Refining a nanobody against zinc D-Ala-D-Ala carboxypeptidase

The target, zinc D-Ala-D-Ala carboxypeptidase or a domain of it: MPSQTAHFKAAEWRCKCSRCNKQVAHKMLPKVMEAVEAIRVKAGRPLVLNSAYRCARHPEEAKKAKPGQHNAGTAVDIRVSGGAERLEIIKLGLEFGATGIGVANGFVHLDWRSDTPVAFVY

The starting nanobody: QVQLQESGGGLVQAGGSLRLSCAASGSLSSNSYFGWYRQAPGKEREQVAGIYSDGSTGYADSVKGRFTISRDNDTVYLQMNSLKPEDTAVYYCAALNPSKGIGQGPSLYWGQGTQVTVSS

In silico complex, binder last:
Amino acid sequence: MPSQTAHFKAAEWRCKCSRCNKQVAHKMLPKVMEAVEAIRVKAGRPLVLNSAYRCARHPEEAKKAKPGQHNAGTAVDIRVSGGAERLEIIKLGLEFGATGIGVANGFVHLDWRSDTPVAFVY
Amino acid sequence: QVQLQESGGGLVQAGGSLRLSCAASGSLSSNSYFGWYRQAPGKEREQVAGIYSDGSTGYADSVKGRFTISRDNDTVYLQMNSLKPEDTAVYYCAALNPSKGIGQGPSLYWGQGTQVTVSS
Repeated sequence: MPSQTAHFKAAEWRCKCSRCNKQVAHKMLPKVMEAVEAIRVKAGRPLVLNSAYRCARHPEEAKKAKPGQHNAGTAVDIRVSGGAERLEIIKLGLEFGATGIGVANGFVHLDWRSDTPVAFVY
Repeated sequence: QVQLQESGGGLVQAGGSLRLSCAASGSLSSNSYFGWYRQAPGKEREQVAGIYSDGSTGYADSVKGRFTISRDNDTVYLQMNSLKPEDTAVYYCAALNPSKGIGQGPSLYWGQGTQVTVSS
């Protein structure tokens, strides 16, 4: 199980909830990590992961009846600024097989869900 | 259906060089992405380099300027120069076969690994 990729250190993959505080090993799927790294390489610039793995006690996960995509290790939220960056990350996500796209003002959610592909807004 | 085989590992003195190769059998998509990972004893596996099908590359800070990844068709290379004892690890090739369409997830394939030992 990889702890990090070339451009994203282990702490960037870890749960940021107050209990984990980026200090607890993550459970990201290796193929998802590699896809995100490939997106970063293709983008040709630093990307910030606002979120990646979320443990079951993460506030957003604790609300859910079932594990969300971040708890499944299949999702990242990539920070974007403005419409051009937003579109760039959506395009790259689709190129590398993302099946869930969530659009917010300040980030794009990408996930590699196994069920019906979706795009949604926050 | 994609198999990867690494070669080129061995024992080398600090300051020396090695070139690793990774041969893919089977078909990868035209937008495939290759990575080199390493795992030192008692440590977690980490990616050190990657190369996208358009020739774009990325490197971990620990190897920048010393390692060069390159690709010739279905063979990927890692040129390792100025080797240090901390580079001692098993090196693995990985290939990401991206989605061929909406609703199809990527596949990640691993090689068996090749040992690199750098002595002082």

Residues are numbered sequentially along each chain, without an antibody numbering scheme. The site includes the target's N-terminal loop from Pro2 to Ala6, a helix running through Lys31, Glu34, Ala38, Val41 and Lys42, and a patch around Glu95, Phe96 and Trp112. The nanobody meets the loop with its framework, and the helix and patch mainly with its CDRs. All structures and binding effects here are computed, and only experiments could confirm them.

Each mutant is made from the working design, the best so far, and compared with it.

What happens with lysine in place of Asn97, a CDR3 residue that has no steady contact with the target?

Prediction: The mutant ranks far lower and cannot be placed reliably on the target. No lost contact explains this, though the asparagine may help shape the loop.

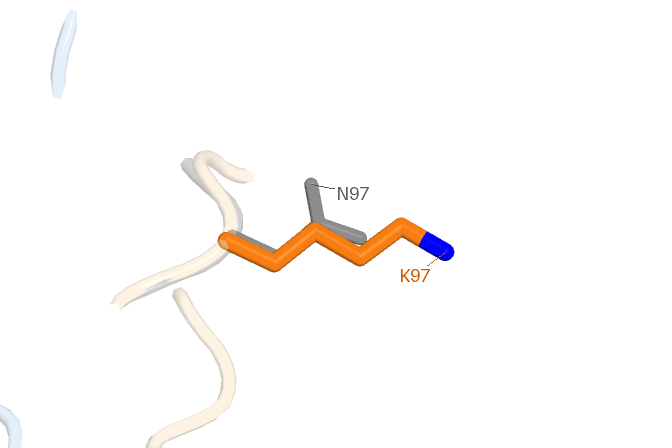
Lysine in place of Asn97, with the old side chain gray and the new one orange; target residues, blue in close-ups, are too distant to appear here. Only one of the repeated predictions is pictured each time, with dashes for its possible hydrogen bonds; the text follows the consensus of the predictions, so the two can differ.

In CDR1, Asn31 only brushes the target's Glu95. How does leucine fare in its place?

Prediction: The effect is strongly negative, and the binding arrangement becomes uncertain. A hydrophobic side chain may be a poor neighbor for the charged glutamate.

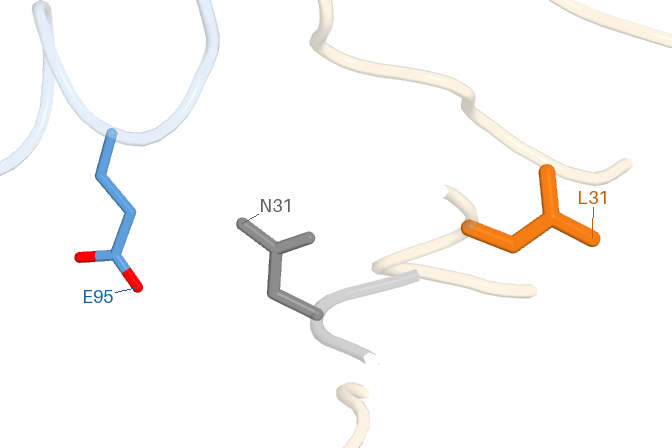
Leucine in place of Asn31, overlaid on the working design beside target Glu95.

Also in CDR1, Phe34 makes marginal contact with the target's Glu34. What does tyrosine in place of Phe34 do?

Prediction: It ranks lower. The tyrosine is just as marginal a contact, while the target's Lys42 trades a hydrogen bond with binder Tyr52 for a salt bridge with binder Asp54. The added hydroxyl may act indirectly, but the contacts give no clear reason.

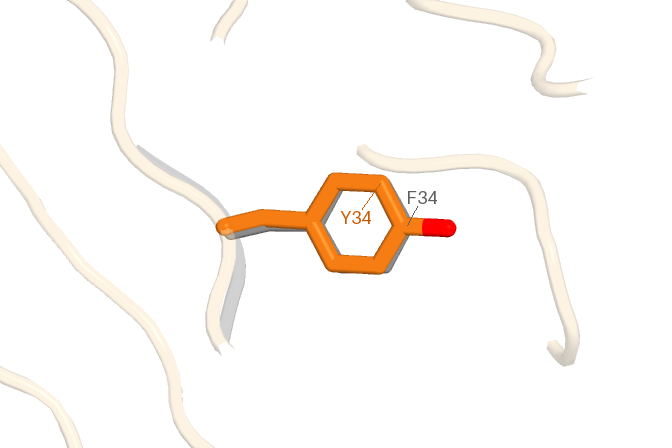
Tyrosine in place of Phe34, with no target residue near enough to show.

Gly58 in CDR2 grazes the target's His7. What follows from serine in its place?

Prediction: The effect is large and negative, with no dependable model of the complex. This spot may lack room for a side chain, or need glycine's backbone freedom.

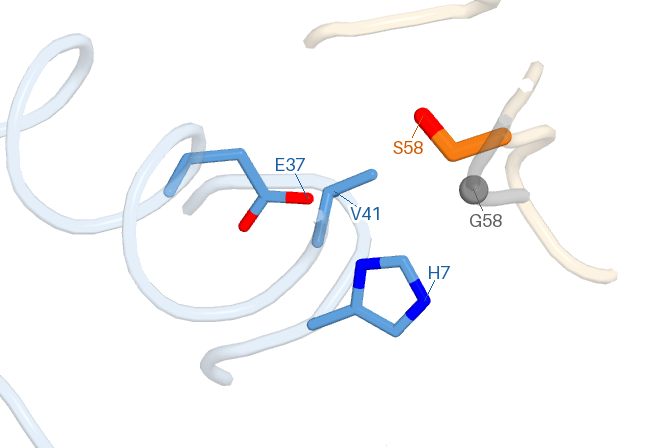
Serine in place of Gly58, with target His7, Glu37 and Val41.

And what of the longer glutamine in place of Gly58, near the same target histidine?

Prediction: This mutant also ranks far lower and finds no convincing fit. Short and long polar side chains both do badly, which suggests that glycine itself matters.

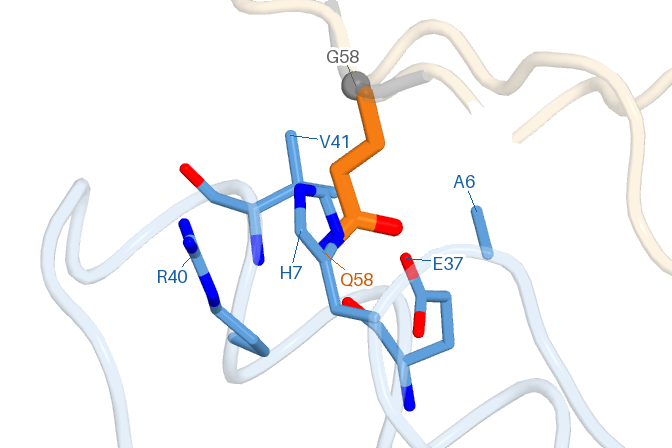
Glutamine in place of Gly58, overlaid on the working design near target Ala6, His7, Glu37, Arg40 and Val41.

How about an aromatic ring, phenylalanine in place of Asn31, where the binder lightly touches the target's Glu95?

Prediction: The ranking drops steeply, and the nanobody's placement is unresolved. Like leucine, phenylalanine removes an amide that can hydrogen bond, so this position probably prefers polarity.

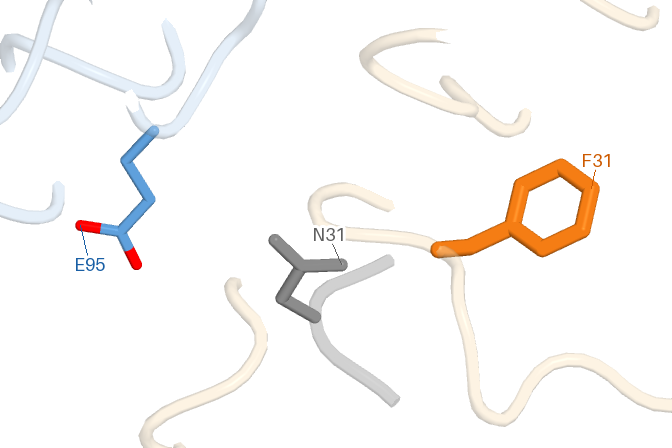
Phenylalanine in place of Asn31, overlaid on the working design beside target Glu95.

Leu108 in CDR3 rests against Pro30, Lys31 and Glu34 of the target helix. What does tyrosine do in its place?

Prediction: It ranks far lower, leaving no trustworthy contacts to inspect. The bulky ring may be hard to accommodate in this design.

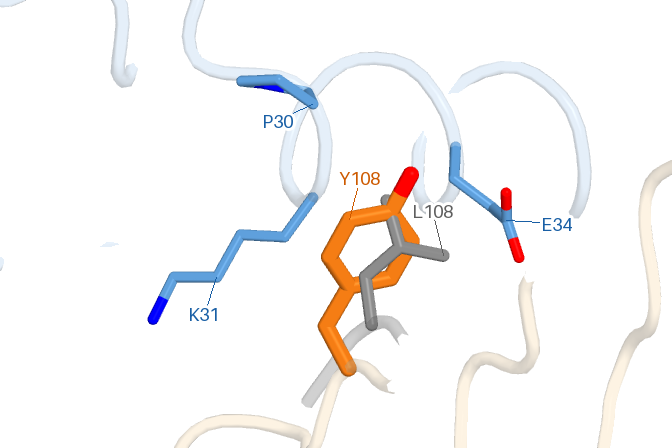
Tyrosine in place of Leu108, with target Pro30, Lys31 and Glu34.

What if the side chain against those same helix residues shrinks, with valine in place of Leu108?

Prediction: Again the effect is strongly negative, and no clear binding mode emerges. Valine may give up leucine's reach while offering no new chemistry in return.

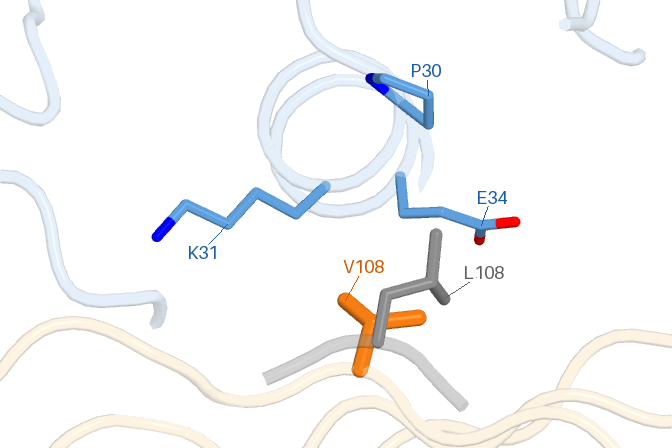
Valine in place of Leu108, with target Pro30, Lys31 and Glu34.

Suppose a charge faces the target's Pro30, Lys31 and Glu34. How does aspartate in place of Leu108 compare?

Prediction: The mutant ranks higher and becomes the working design. Asp108 lies against the target's Lys31 and Glu34, close to the latter's like charge. Binder Tyr33 and Tyr37 lose their packing against that glutamate, and Tyr37 its hydrogen bond too. Attraction to the positive lysine may outweigh these costs, but no salt bridge appears, so the contacts alone do not explain the gain.

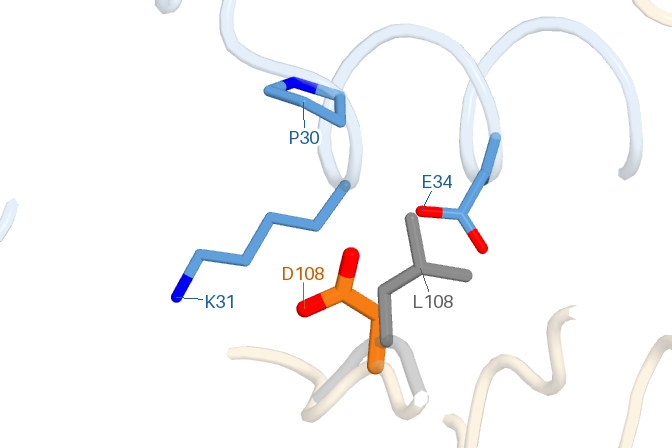
Aspartate in place of Leu108, with target Pro30, Lys31 and Glu34.

Ser56 in CDR2 just reaches the target's Val41. What comes of tyrosine in its place?

Prediction: The effect is sharply negative, and the complex is no longer modelled with confidence. This edge of the interface may suit only a small residue.

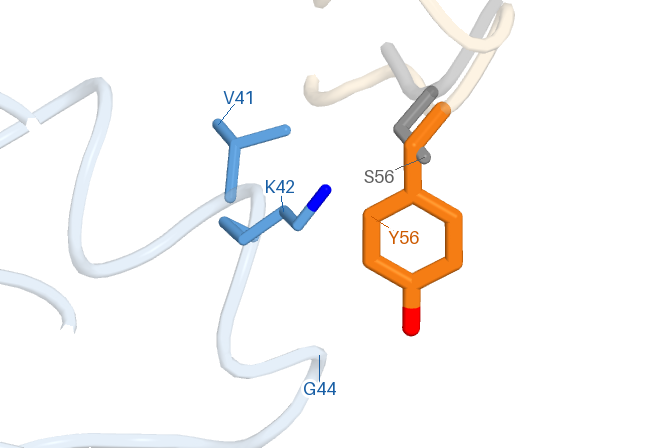
Tyrosine in place of Ser56, with target Val41, Lys42 and Gly44.

Pro106 in CDR3 sits against the target's Gly97 and Trp112. Which way does valine in its place move the design?

Prediction: The effect is positive, and Val106 joins Asp108 in the working design. Valine packs against the target's Lys31 and Trp112. Binder Gly105 gains a backbone-to-backbone hydrogen bond with target Gly97, binder Asn31 bonds to the backbone of target Glu95, and binder Leu96 reaches target Lys31. Binder Tyr33 loses contact with target Glu37. Removing proline's constraining ring plausibly lets the loop settle against the target while keeping a hydrophobic contact.

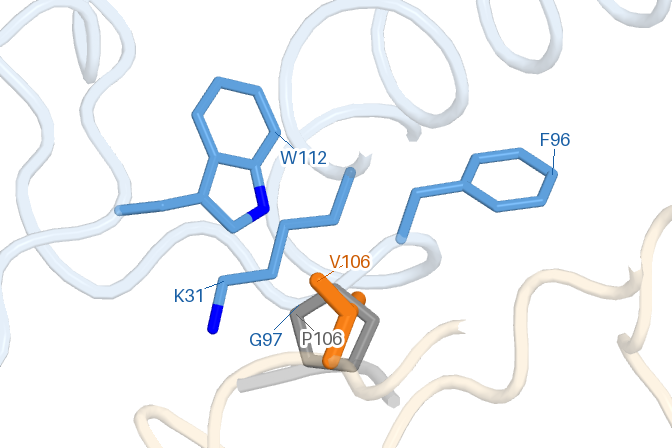
Valine in place of Pro106, with target Lys31, Phe96, Gly97 and Trp112.

The binder's Gly58 now skims the target's Ala6, His7 and Val41. What does aspartate in its place bring?

Prediction: It ranks far lower, with no reliable placement. Repulsion from the target's Glu37 could contribute, but neutral serine and glutamine also fare badly, so losing glycine is the simpler explanation.

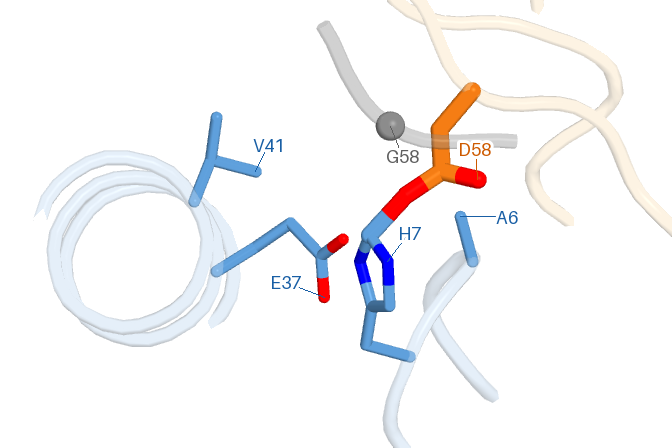
Aspartate in place of Gly58, with target Ala6, His7, Glu37 and Val41.

With Val106 in the binder, Ser56 still makes only faint contact with the target's Val41. How does tyrosine in place of Ser56 behave in this setting?

Prediction: The effect is once more strongly negative and the fit uncertain. The difficulty seems to be independent of the change in CDR3.

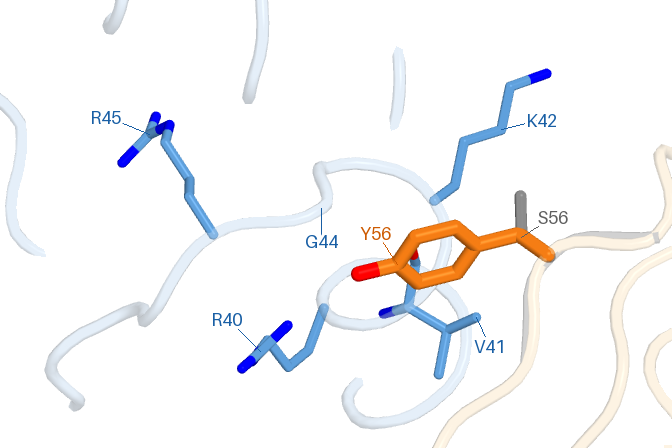
Tyrosine in place of Ser56, overlaid on the working design near target Arg40, Val41, Lys42, Gly44 and Arg45.

Tyr52 in CDR2 hydrogen bonds to the target's Lys42 and Glu95 and leans on its Lys42 and Phe96. What happens with threonine in place of Tyr52?

Prediction: The mutant ranks higher, and Thr52 is carried forward. Threonine gives up those contacts and packs against the target's Val41, which binder Tyr33 releases. A compact, branched side chain may suit this helix face, and exposed hydrogen bonds can be worth little because water competes for them.

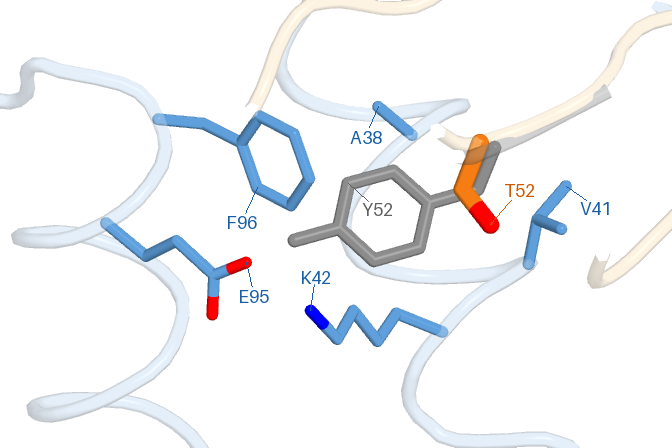
Threonine in place of Tyr52, with target Ala38, Val41, Lys42, Glu95 and Phe96.

The binder's Asp108 still touches the target's Lys31 and the like-charged Glu34. What is the effect of tyrosine in place of Asp108?

Prediction: It is negative, so aspartate stays. Tyrosine covers the target's Pro30, Lys31 and Glu34. Binder Tyr33 regains target Glu34 and Val41, and binder Tyr37 again hydrogen bonds to that glutamate. However, the target's Ser3 loses its packing with binder Glu44 and its hydrogen bonds with the backbone of binder Arg45. Fuller contact with the helix may come at the expense of the hold on the N-terminal loop.

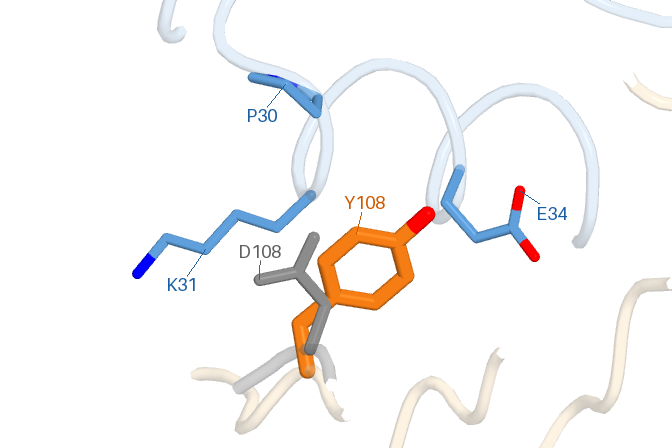
Tyrosine in place of Asp108, with target Pro30, Lys31 and Glu34.

The best design has threonine in place of Tyr52, valine in place of Pro106 and aspartate in place of Leu108. With these mutations it ranks far higher than the start, and its interface is predicted with confidence.

Its sequence: QVQLQESGGGLVQAGGSLRLSCAASGSLSSNSYFGWYRQAPGKEREQVAGITSDGSTGYADSVKGRFTISRDNDTVYLQMNSLKPEDTAVYYCAALNPSKGIGQGVSDYWGQGTQVTVSS

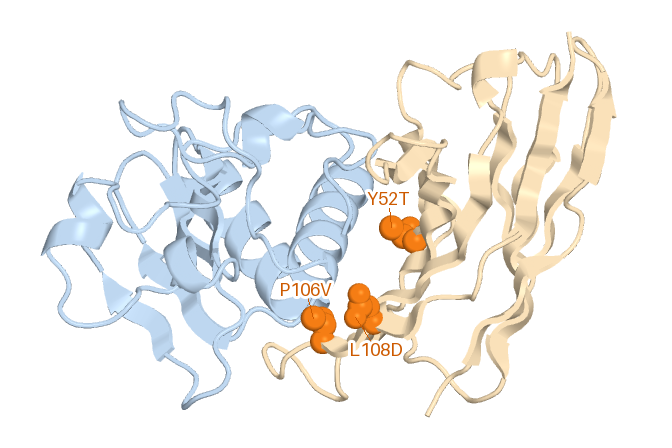
The whole final complex, with the target pale blue, the binder pale orange and the mutated side chains Thr52, Val106 and Asp108 as orange spheres.

What, then, does this target want from a binder? The predictions favor a framework that holds the target's N-terminal loop. Binder residues Glu44 to Gln47 run along target Ser3 to Ala6, partly through backbone hydrogen bonds, while binder Tyr37 and Trp110 meet target Pro2 and binder Asp61 forms a salt bridge with target Lys9.

Along the helix and the neighboring patch, they favor a compact threonine at binder position 52, an acidic residue at 108, and valine over proline at 106. The binder's hydrophobic Leu96, Pro98 and Ile102 rest on the target's helix, Phe96 and Leu94 respectively, and the backbones of binder Gly103 and Gly105 pair with those of target Leu94 and Gly97.

The predictions also favor keeping the binder's Asn31, Phe34, Ser56, Gly58 and Asn97, however little they touch the target at first. They argue against hydrophobic residues at 31, tyrosine at 34 or 56, a side chain at 58, lysine at 97, and tyrosine or valine at 108.